# Leucines Among Acids: Nanobody Replacements on a Spo0E-like Helical Surface

An aspartate stands out on the helical surface examined here, a negative charge set among leucines, an isoleucine and a glycine. Such a surface asks two things of a partner: greasy side chains to cover the hydrophobic patches, and polar or charged ones to answer the acids. The target is the Spo0E-like sporulation regulatory protein from Listeria, possibly only one domain of it. The binder is a nanobody, a single antibody domain that reaches its target mainly through three loops, CDR1, CDR2 and CDR3.

All the structures and binding effects described below came out of a structure prediction model; none was measured at the bench.

Target sequence: MISERQKLLNSIYQQLATVRTHSERYAENVSEKMLNASNKELELILGDVISYQLDYERKMENHPPRRRGDYDYR

Starting nanobody: QVQLVESGGGLVQAGASLRLSCAASGSISDLRILYAGWYRQAPGKQRELVAAIRGFADKTNYADSVKGRFTISRDRAKNMVYLQMNSLKPEDTAVYYCNFYWLRSGILEESWGQGTQVTVSS

Here is the predicted structure of the unmutated complex.
């Protein structure tokens, strides 16, 4: 049986898979924060990752990057 | 599944105000909204983000075209998200959609509303 914590972790990793394609440093930093995070902290992390990806998509609509990685430190 | 219902749209004159509401409905007692956004789509144009609210501290984000005129807010207890639209312009004419990312027992879900029409005449 998968715990609520494991389901949260899986949800974050699913979102990070997309984020990692363009922001590897950010995704690595998030992964490190998850190691000792409480379930409440994991919920906040998931919301932040969702927002990060959506902010990236908005930037891509207006200012396409010349190469991958231009937004890695955001 | 959670259904989102928008309300508050209509036909108004330029310079008027409207307040949109987005309600999450269903028999779900532990709904946790992580992100909510208002998007709009005018005929022949791509859907664009208008405003978003997220996180524990209710951090907000706005499209440049609406900054200073629109305010997003939410009521966590009622699972409601609002968009206060002031100083409306004809260019704000669009169908407005709300979007939630939320948790059901640790599983991330995304929901969209059906849309509400806002028409601003000059």
């Amino acid at each position: 049986m998968i715990s609520e914590r494991q389901k949260l972790l899986n949800s974050i990793y699913q979102q990070l898979a997309t984020v990692r394609t363009h922001s590897e440093r950010y995704a690595e930093n998030v992964s490190e924060k998850m190691l000792n995070a409480s379930n409440k902290e994991l919920e906040l992390i998931l919301g932040d990752v969702i927002s990060y990806q959506l902010d990236y998509e908005r930037k891509m609509e207006n200012h396409p990057p010349r190469r991958r990685g231009d937004y890695d430190y955001r | 599944q959670v259904q989102l219902v928008e309300s508050g749209g209509g036909l108004v004159q330029a310079g008027a105000s409207l307040r949109l509401s987005c309600a999450a409905s269903g028999s779900i007692s532990d709904l946790r909204i992580l992100y909510a956004g208002w998007y709009r789509q005018a005929p022949g144009k791509q859907r664009e983000l208008v405003a978003a609210i997220r996180g524990f501290a209710d951090k907000t984000n706005y499209a440049d075209s609406v900054k200073g005129r629109f305010t997003i807010s939410r009521d966590r207890a009622k699972n409601m998200v609002y968009l206060q639209m002031n100083s409306l312009k004809p260019e704000d004419t669009a169908v407005y959609y709300c979007n939630f990312y939320w948790l059901r027992s640790g599983i991330l879900e995304e929901s969209w509303g059906q849309g509400t029409q806002v028409t601003v005449s000059s």

Residues are numbered sequentially along each chain, not by an antibody scheme. The aspartate is target Asp48; near it lie target Glu43, Leu44, Leu46, Gly47, Ile50, Ser51 and Leu54. A second stretch of the site runs through target Glu4, Lys7, Leu8, Ser11 and Gln15. The starting nanobody was the first incumbent, and the model could not place it reliably, so its contacts could not be read.

## Step 1: Phe56 to Leu

Phe56 lay in CDR2 of the binder, with no dependable contact to describe. The replacement exchanged an aromatic ring for a smaller aliphatic side chain. It was flagged as a possible no-op for affinity: the model ranked the two designs about level. Leu56 had no reliable placement either, so the contacts explained nothing. The incumbent kept Phe56.

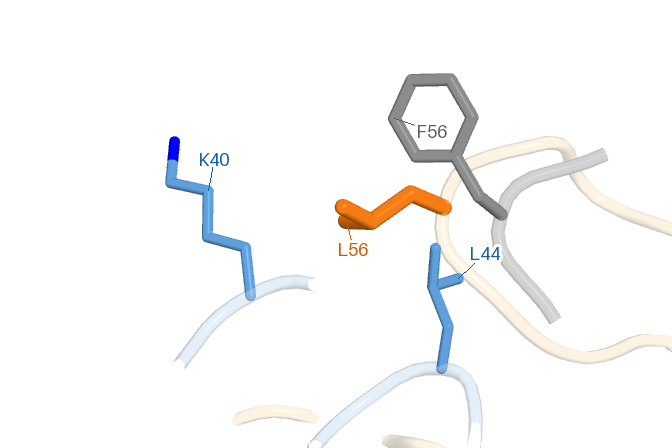
Close-up of Phe56 to Leu near target Lys40 and Leu44, with the old side chain gray, the new one orange and the target's residues blue. Each close-up shows one of several predicted models, with close polar atoms joined by dashes; a bond that most other predictions lack is treated as absent in the text.

## Step 2: Leu34 to Ser, Tyr101 to Ile, Ser105 to Gly

These replacements touched CDR1 (Leu34) and CDR3 (Tyr101 and Ser105), again without readable starting contacts. Compared with the incumbent, the triple variant was predicted to be worse. No trustworthy arrangement emerged. Two of the changes removed hydrophobic or aromatic bulk, which may have mattered, but the three could not be separated. The incumbent stayed.

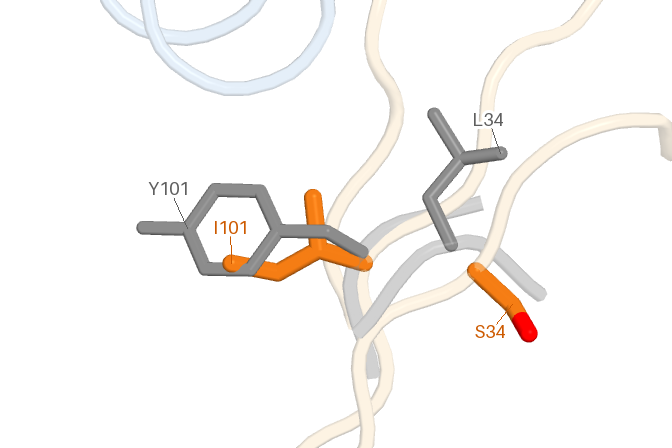
Close-up of Leu34 to Ser and Tyr101 to Ile, with the old binder laid onto the new pose and no target residue close enough to be drawn.

## Step 3: Tyr35 to Trp, Phe56 to Leu, Ala57 to Arg

Tyr35 sat in CDR1, Phe56 and Ala57 in CDR2; their earlier contacts were unreadable. With all three replacements introduced, the model expected tighter binding, and the variant became the incumbent. A readable interface now appeared. Trp35 lay against target Ile50, Ser51 and Leu54, and Leu56 against target Leu44, while Arg57 had no steady partner. The broad aromatic surface of Trp plausibly suited the hydrophobic patch. Phe56 to Leu had made no difference alone, but the shares of Trp35, Arg57 and the combination remained unresolved.

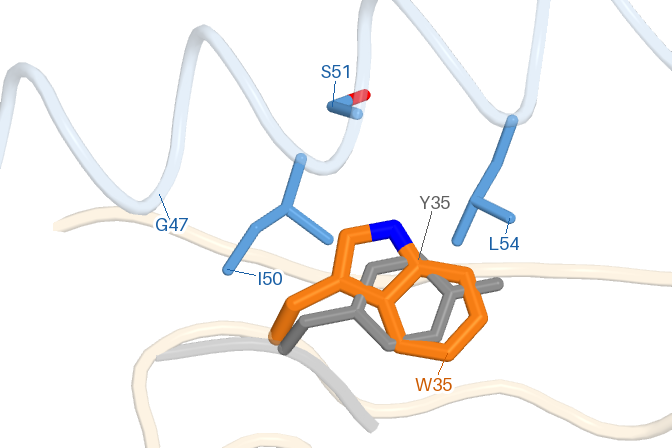
Close-up of Tyr35 to Trp, with target Gly47, Ile50, Ser51 and Leu54.

## Step 4: Leu56 to Lys, Asn61 to Thr, Gly106 to Gln

In the new incumbent, Leu56 covered target Leu44, and Asn61, also in CDR2, hydrogen-bonded to target Asp55. Gly106 in CDR3 joined target Leu8 backbone to backbone, and its backbone also bonded to target Ser11. Relative to the incumbent, the set was likely to be strongly detrimental to binding, by the model's ranking. None of the three contacts could be read any longer. Placing charged Lys against a leucine was one plausible fault, though the other two changes may have contributed. The incumbent was retained.

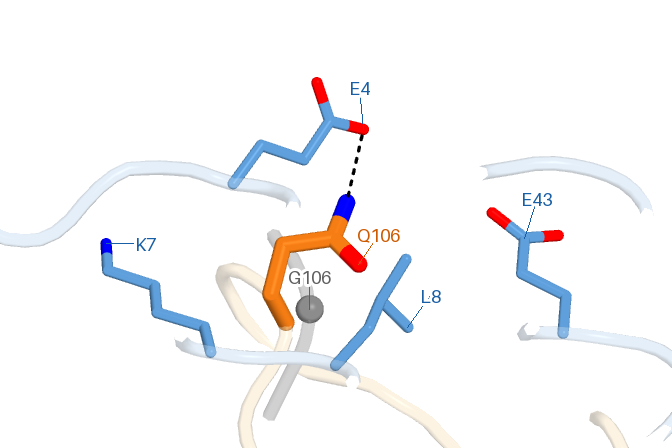
Close-up of Gly106 to Gln, with target Glu4, Lys7, Leu8 and Glu43.

## Step 5: Leu103 to Tyr, Gly106 to Ser, Ile107 to Leu

All three positions belonged to CDR3. Leu103 rested on target Leu8 and Glu43, Gly106 made the backbone bonds just described, and Ile107 lay against target Lys7. The combination was flagged for a possible affinity loss, and the incumbent held its place. The interface could no longer be read with confidence. Tyr103 was bulkier and more polar than leucine, a possible source of misfit, but no single replacement could be blamed.

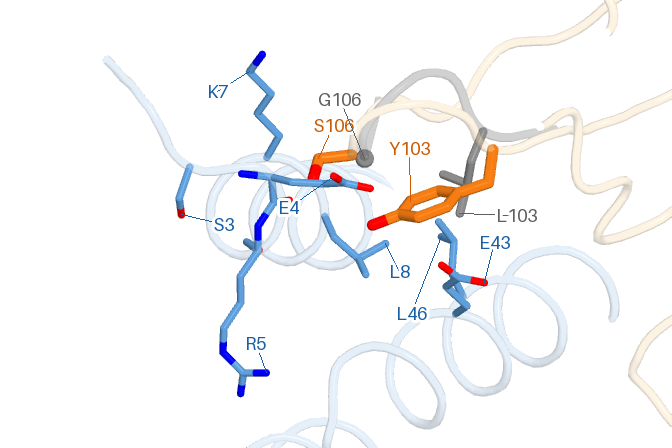
Close-up of Leu103 to Tyr and Gly106 to Ser, the variant laid onto the earlier design's pose, with target Ser3, Glu4, Arg5, Lys7, Leu8, Glu43 and Leu46.

## Step 6: Leu108 to Ile

Leu108 in CDR3 nestled against target Gln15, Leu46 and Ile50, while its backbone hydrogen-bonded to target Ser11. This was a lone, conservative replacement: one aliphatic side chain for another of equal size but different branching. Set against the incumbent, it came out far worse in the prediction. The contacts lost their definition. Since hydrophobicity barely changed, side-chain shape probably mattered here. Leu108 stayed.

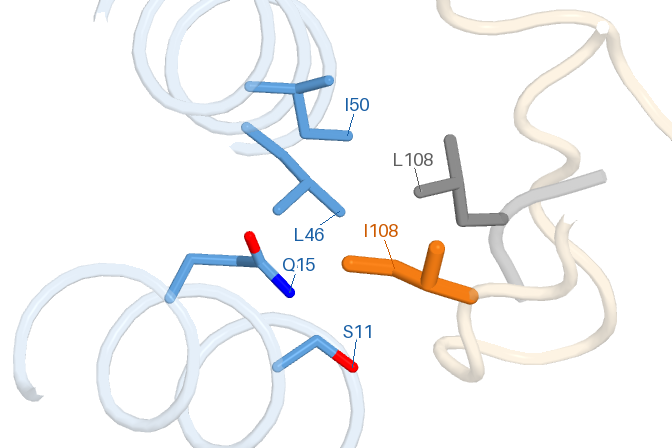
Close-up of Leu108 to Ile, with target Ser11, Gln15, Leu46 and Ile50.

## Step 7: Tyr101 to Leu

Tyr101, another CDR3 residue, lay on target Ile50. Leucine could offer a greasy surface, but neither a ring nor a hydroxyl. With this replacement introduced, much looser binding was expected, and the incumbent kept its tyrosine. No reliable contact remained for Leu101. The aliphatic side chain was apparently no substitute for the larger aromatic one.

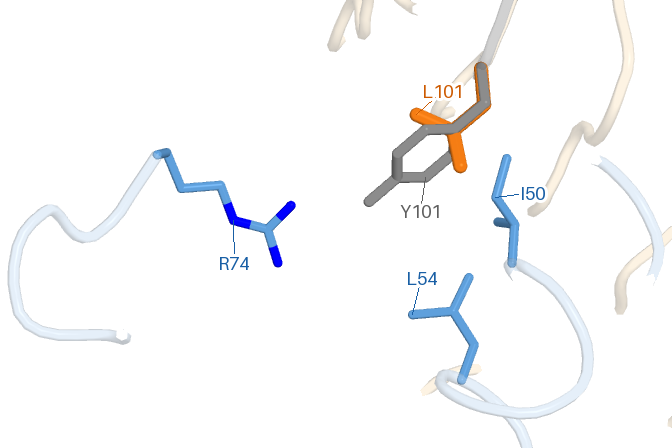
Close-up of Tyr101 to Leu, the variant laid onto the earlier design's pose, with target Ile50, Leu54 and Arg74.

## Step 8: Arg32 to His, Ile107 to Thr, Leu108 to Met

Arg32 in CDR1 formed a salt bridge with target Glu43. Ile107 lay on target Lys7, and Leu108 filled its place by target Gln15, Leu46 and Ile50. Together the replacements were likely, relative to the incumbent, to be severely detrimental to predicted binding. All these contacts became unreadable. Histidine carries positive charge less dependably than arginine, so a weakened answer to Glu43 was plausible, but the changes at 107 and 108 clouded the matter. The incumbent was unchanged.

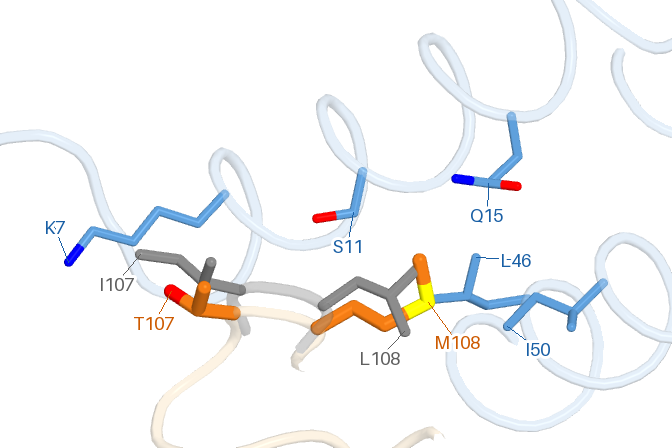
Close-up of Leu108 to Met and Ile107 to Thr, the variant laid onto the earlier design's pose, with target Lys7, Ser11, Gln15, Leu46 and Ile50.

## Step 9: Leu34 to Val, Tyr101 to Asp, Leu108 to Arg

Leu34 lay against target Leu46, Tyr101 against target Ile50, and Leu108 against both of those and Gln15. The set was flagged for a possible loss of affinity and was not carried forward. No confident contact survived at any of the three positions. Two charged side chains had been put where hydrophobic neighbors waited, a likely mismatch, although the set did not isolate either one.

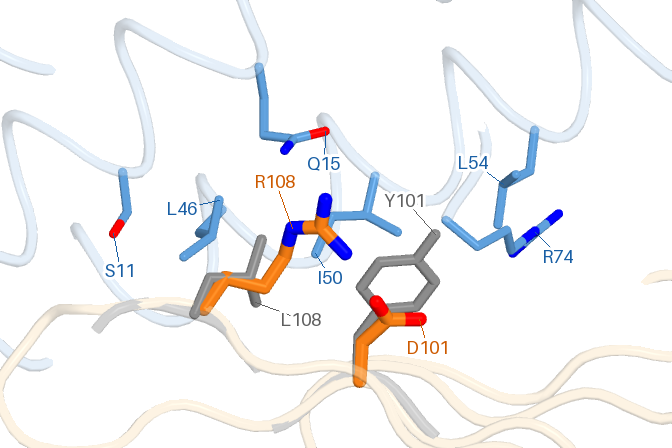
Close-up of Leu108 to Arg and Tyr101 to Asp, the variant laid onto the earlier design's pose, with target Ser11, Gln15, Leu46, Ile50, Leu54 and Arg74.

## Step 10: Tyr101 to Arg, Ser105 to Glu, Leu108 to His

Tyr101 and Leu108 again held their hydrophobic contacts in the incumbent, while Ser105 only grazed target Glu4 and Lys7. Against that incumbent, the triple variant was predicted to be far worse. The modelled contacts dissolved at all three sites. Polar replacements at 101 and 108 probably suited target Ile50 poorly; the part played by Glu105 was unclear. The incumbent remained.

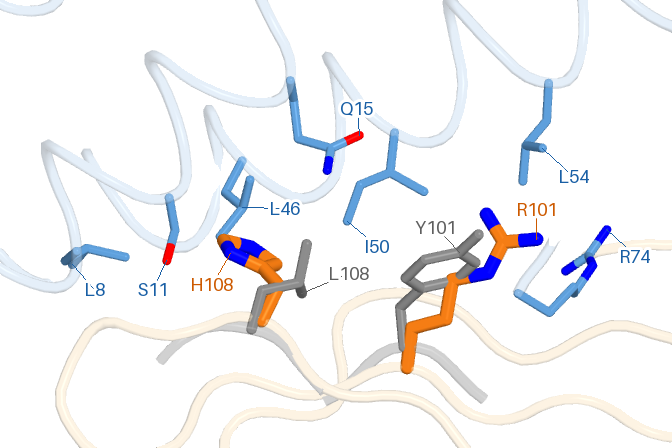
Close-up of Leu108 to His and Tyr101 to Arg, the variant laid onto the earlier design's pose, with target Leu8, Ser11, Gln15, Leu46, Ile50, Leu54 and Arg74.

## Step 11: Leu34 to Thr, Arg54 to Phe, Ser105 to Glu

Leu34 covered target Leu46. Arg54 in CDR2 made a salt bridge with target Asp48 and both hydrogen-bonded to and lay against target Ser51. Ser105 made its slight contact with Glu4 and Lys7. With these replacements in place, the expected result was much looser binding, and the incumbent stood. No dependable interface was left. Polar Thr34 may have covered Leu46 less well, but the combination hid the cause.

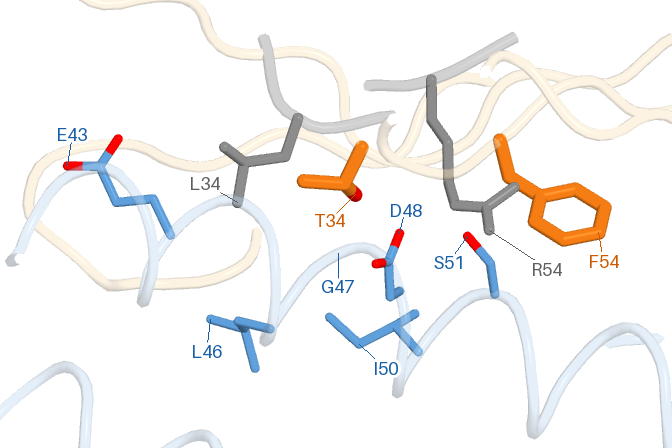
Close-up of Arg54 to Phe and Leu34 to Thr, with target Glu43, Leu46, Gly47, Asp48, Ile50 and Ser51.

## Step 12: Arg54 to Ile

Here position 54 was tested alone. Arg54 still had its salt bridge to target Asp48 and its contacts with Ser51, all of which a neutral, aliphatic side chain would have to forgo or replace. The replacement was likely, relative to the incumbent, to be strongly beneficial for binding the target, as modelled, and it was carried forward. Ile54 rested on target Ser51. Elsewhere, Leu56 gained contact with target Glu43, and Arg57 now lay against target Leu44 and Asp48. Perhaps the smaller residue left Asp48 freer for Arg57.

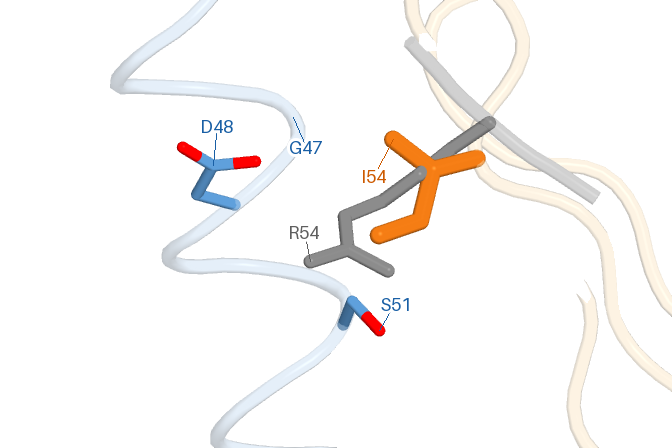
Close-up of Arg54 to Ile, with target Gly47, Asp48 and Ser51.

## Step 13: Arg57 to Lys, Asn99 to Asp, Leu103 to Tyr

In the new incumbent, Arg57 lay on target Leu44 and Asp48 and formed a salt bridge with the aspartate. Asn99 in CDR3 had no steady partner; Leu103 touched target Leu8 and Glu43. The set was flagged for a possible large affinity loss and set aside. The predicted pose shifted. Lys57 kept Leu44 but lost Asp48, Asp99 found no partner, and Tyr103 met Leu8 and Leu46. Arg32 and Leu56 lost their packing against Glu43, and Gly106 its backbone bond with Leu8. Bulkier Tyr103 may have forced some of this, but the causes remained entangled.

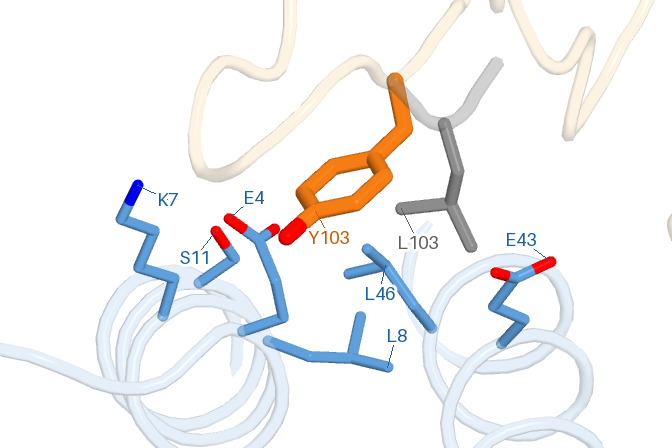
Close-up of Leu103 to Tyr, with target Glu4, Lys7, Leu8, Ser11, Glu43 and Leu46.

## Step 14: Tyr101 to Ile

Tyr101 now reached both target Ile50 and Leu54. The replacement, made alone, kept a hydrophobic side chain but removed the aromatic ring. Measured against the incumbent, it was far worse in the model's estimate. Ile101 had no reliable contact. As with leucine, a smaller aliphatic group apparently could not cover what tyrosine covered. The incumbent kept Tyr101.

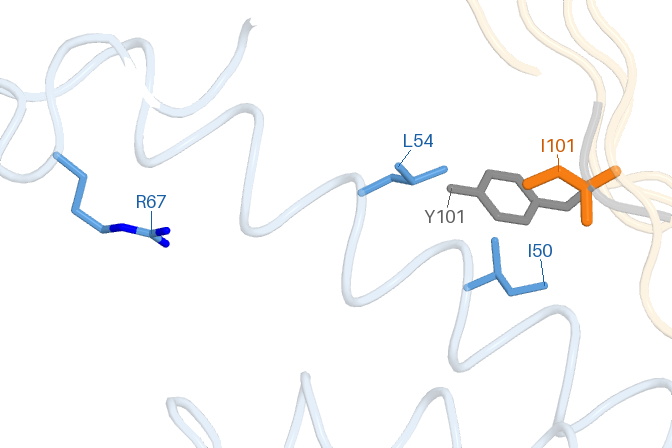
Close-up of Tyr101 to Ile, with target Ile50, Leu54 and Arg67.

## Step 15: Leu56 to Gln, Arg57 to Val, Leu103 to Pro

Leu56 touched target Glu43 and Leu44, Arg57 engaged Leu44 and Asp48, and Leu103 lay on Leu8 and Glu43. If these replacements were introduced, the model foresaw much looser binding; the incumbent was kept. None of the contacts remained readable. Valine could not supply the positive charge that had faced Asp48, one plausible cost among three inseparable changes.

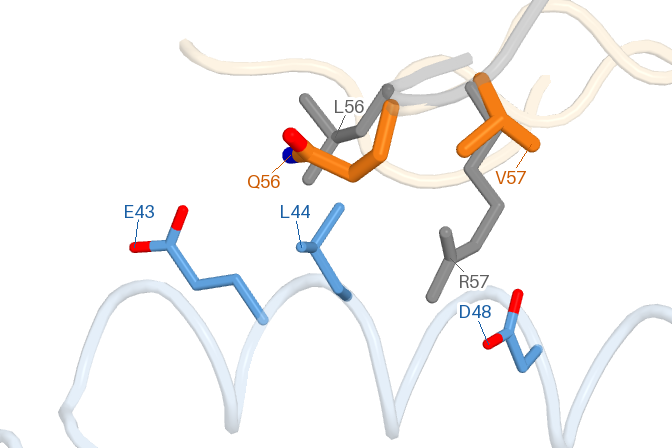
Close-up of Leu56 to Gln and Arg57 to Val, with target Glu43, Leu44 and Asp48.

## Step 16: Arg32 to Asn, Ile54 to Thr, Leu108 to Tyr

Arg32 packed against and salt-bridged target Glu43, Ile54 rested on Ser51, and Leu108 occupied its place beside Gln15, Leu46 and Ile50. The combination was likely, relative to the incumbent, to be highly detrimental to predicted binding. The contacts could no longer be defined. Neutral Asn32 could not form the salt bridge, and Tyr108 was larger than leucine; either may have contributed. The incumbent was not altered.

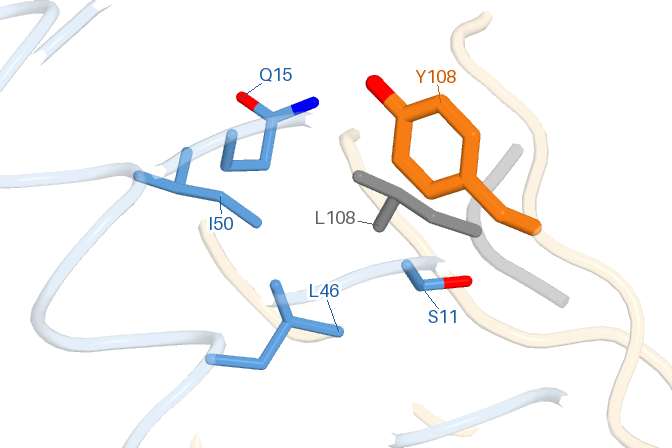
Close-up of Leu108 to Tyr, the variant laid onto the earlier design's pose, with target Ser11, Gln15, Leu46 and Ile50.

## Step 17: Ile28 to Thr, Ile54 to Asn, Gly106 to Ser

Ile28 in CDR1 had no steady target contact. Ile54 rested on target Ser51, and Gly106 made its backbone bonds to Leu8 and Ser11. The trio was flagged for a possible large affinity gain and became the incumbent. Asn54 hydrogen-bonded to target Asp48 and Ser51. Ser106 hydrogen-bonded to Glu4 and packed against Glu4, Lys7 and Leu8, replacing the glycine's bonds. Leu34 added Gly47, and framework Leu49 met Leu54, though Leu108 lost its backbone bond to Ser11. Thr28 still touched nothing steadily. Small polar side chains probably suited the polar spots at 54 and 106, but their shares were not separated.

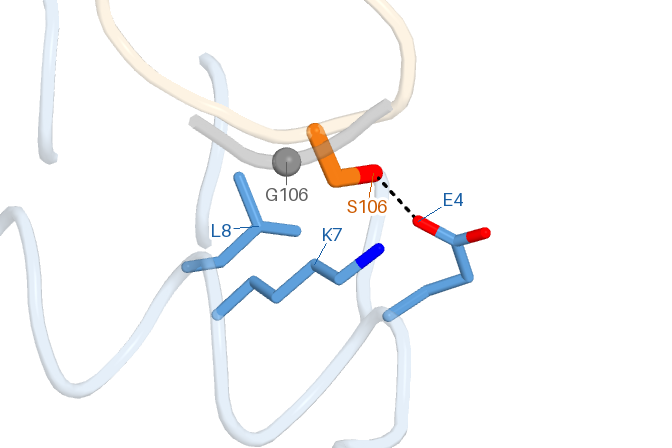
Close-up of Gly106 to Ser, with target Glu4, Lys7 and Leu8.

## Step 18: Asn54 to Leu, Ser106 to Thr, Ile107 to Pro

Asn54 and Ser106 held the polar contacts just described, while Ile107 now only brushed target Lys7. Next to the incumbent, this variant was predicted to be far worse. The contacts at all three positions lost definition. Leu54 could not hydrogen-bond through its side chain to Asp48 or Ser51, a plausible penalty, but the other two changes left the cause open.

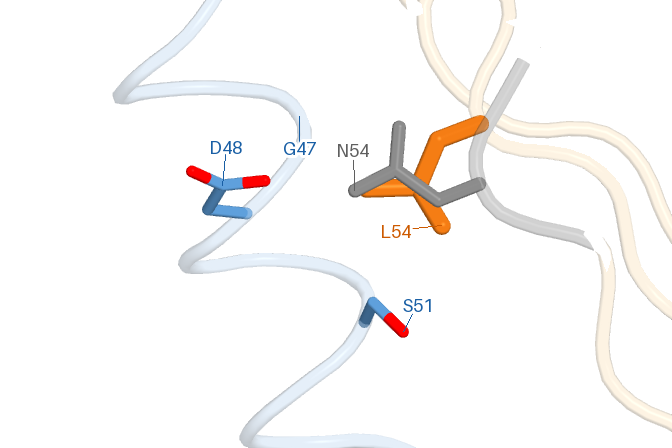
Close-up of Asn54 to Leu, with target Gly47, Asp48 and Ser51.

## The Best Design and What the Target Wanted

The design from step 17 finished as the best, with a confidently modelled interface and a predicted ranking far above the starting nanobody.

Final nanobody: QVQLVESGGGLVQAGASLRLSCAASGSTSDLRILWAGWYRQAPGKQRELVAAINGLRDKTNYADSVKGRFTISRDRAKNMVYLQMNSLKPEDTAVYYCNFYWLRSSILEESWGQGTQVTVSS

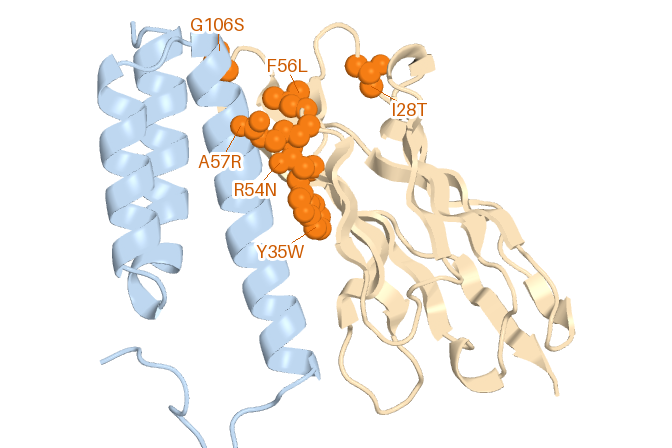
The whole final complex, with the target pale blue, the binder pale orange and the side chains that differ from the start shown as orange spheres.

The predictions favored a hydrophobic core edged with polar and charged contacts. The clearest evidence lay in CDR3. Tyr101, over target Ile50 and Leu54, needed its aromatic side chain: leucine and isoleucine each failed alone in the model. Leu108, beside Gln15, Leu46 and Ile50, needed its exact shape, since even isoleucine alone was strongly disfavored. Charged or polar substitutes at both positions also appeared only in losing sets.

Other preferences were less certain because replacements came together. Trp35 suited the Ile50, Ser51 and Leu54 patch, Leu34 suited Leu46 and Gly47, and Leu56 and Leu103 suited mixed surfaces of leucine and Glu43. Arginine was favored at 32, facing Glu43, and at 57, facing Asp48; sets that removed either one ranked lower.

Position 54 called for restraint. Isoleucine alone outdid arginine despite the lost salt bridge, and asparagine then appeared in the best set, so an extra charge facing Asp48 was not automatically useful. Serine at 106 suited Glu4, Lys7 and Leu8 in the final design, though it had also appeared in a losing set; glutamine and threonine there appeared only in losing ones. The predictions thus advised against polar groups over the Ile50 patch, against casual changes to Tyr101 or Leu108, and against judging any residue by its contact alone.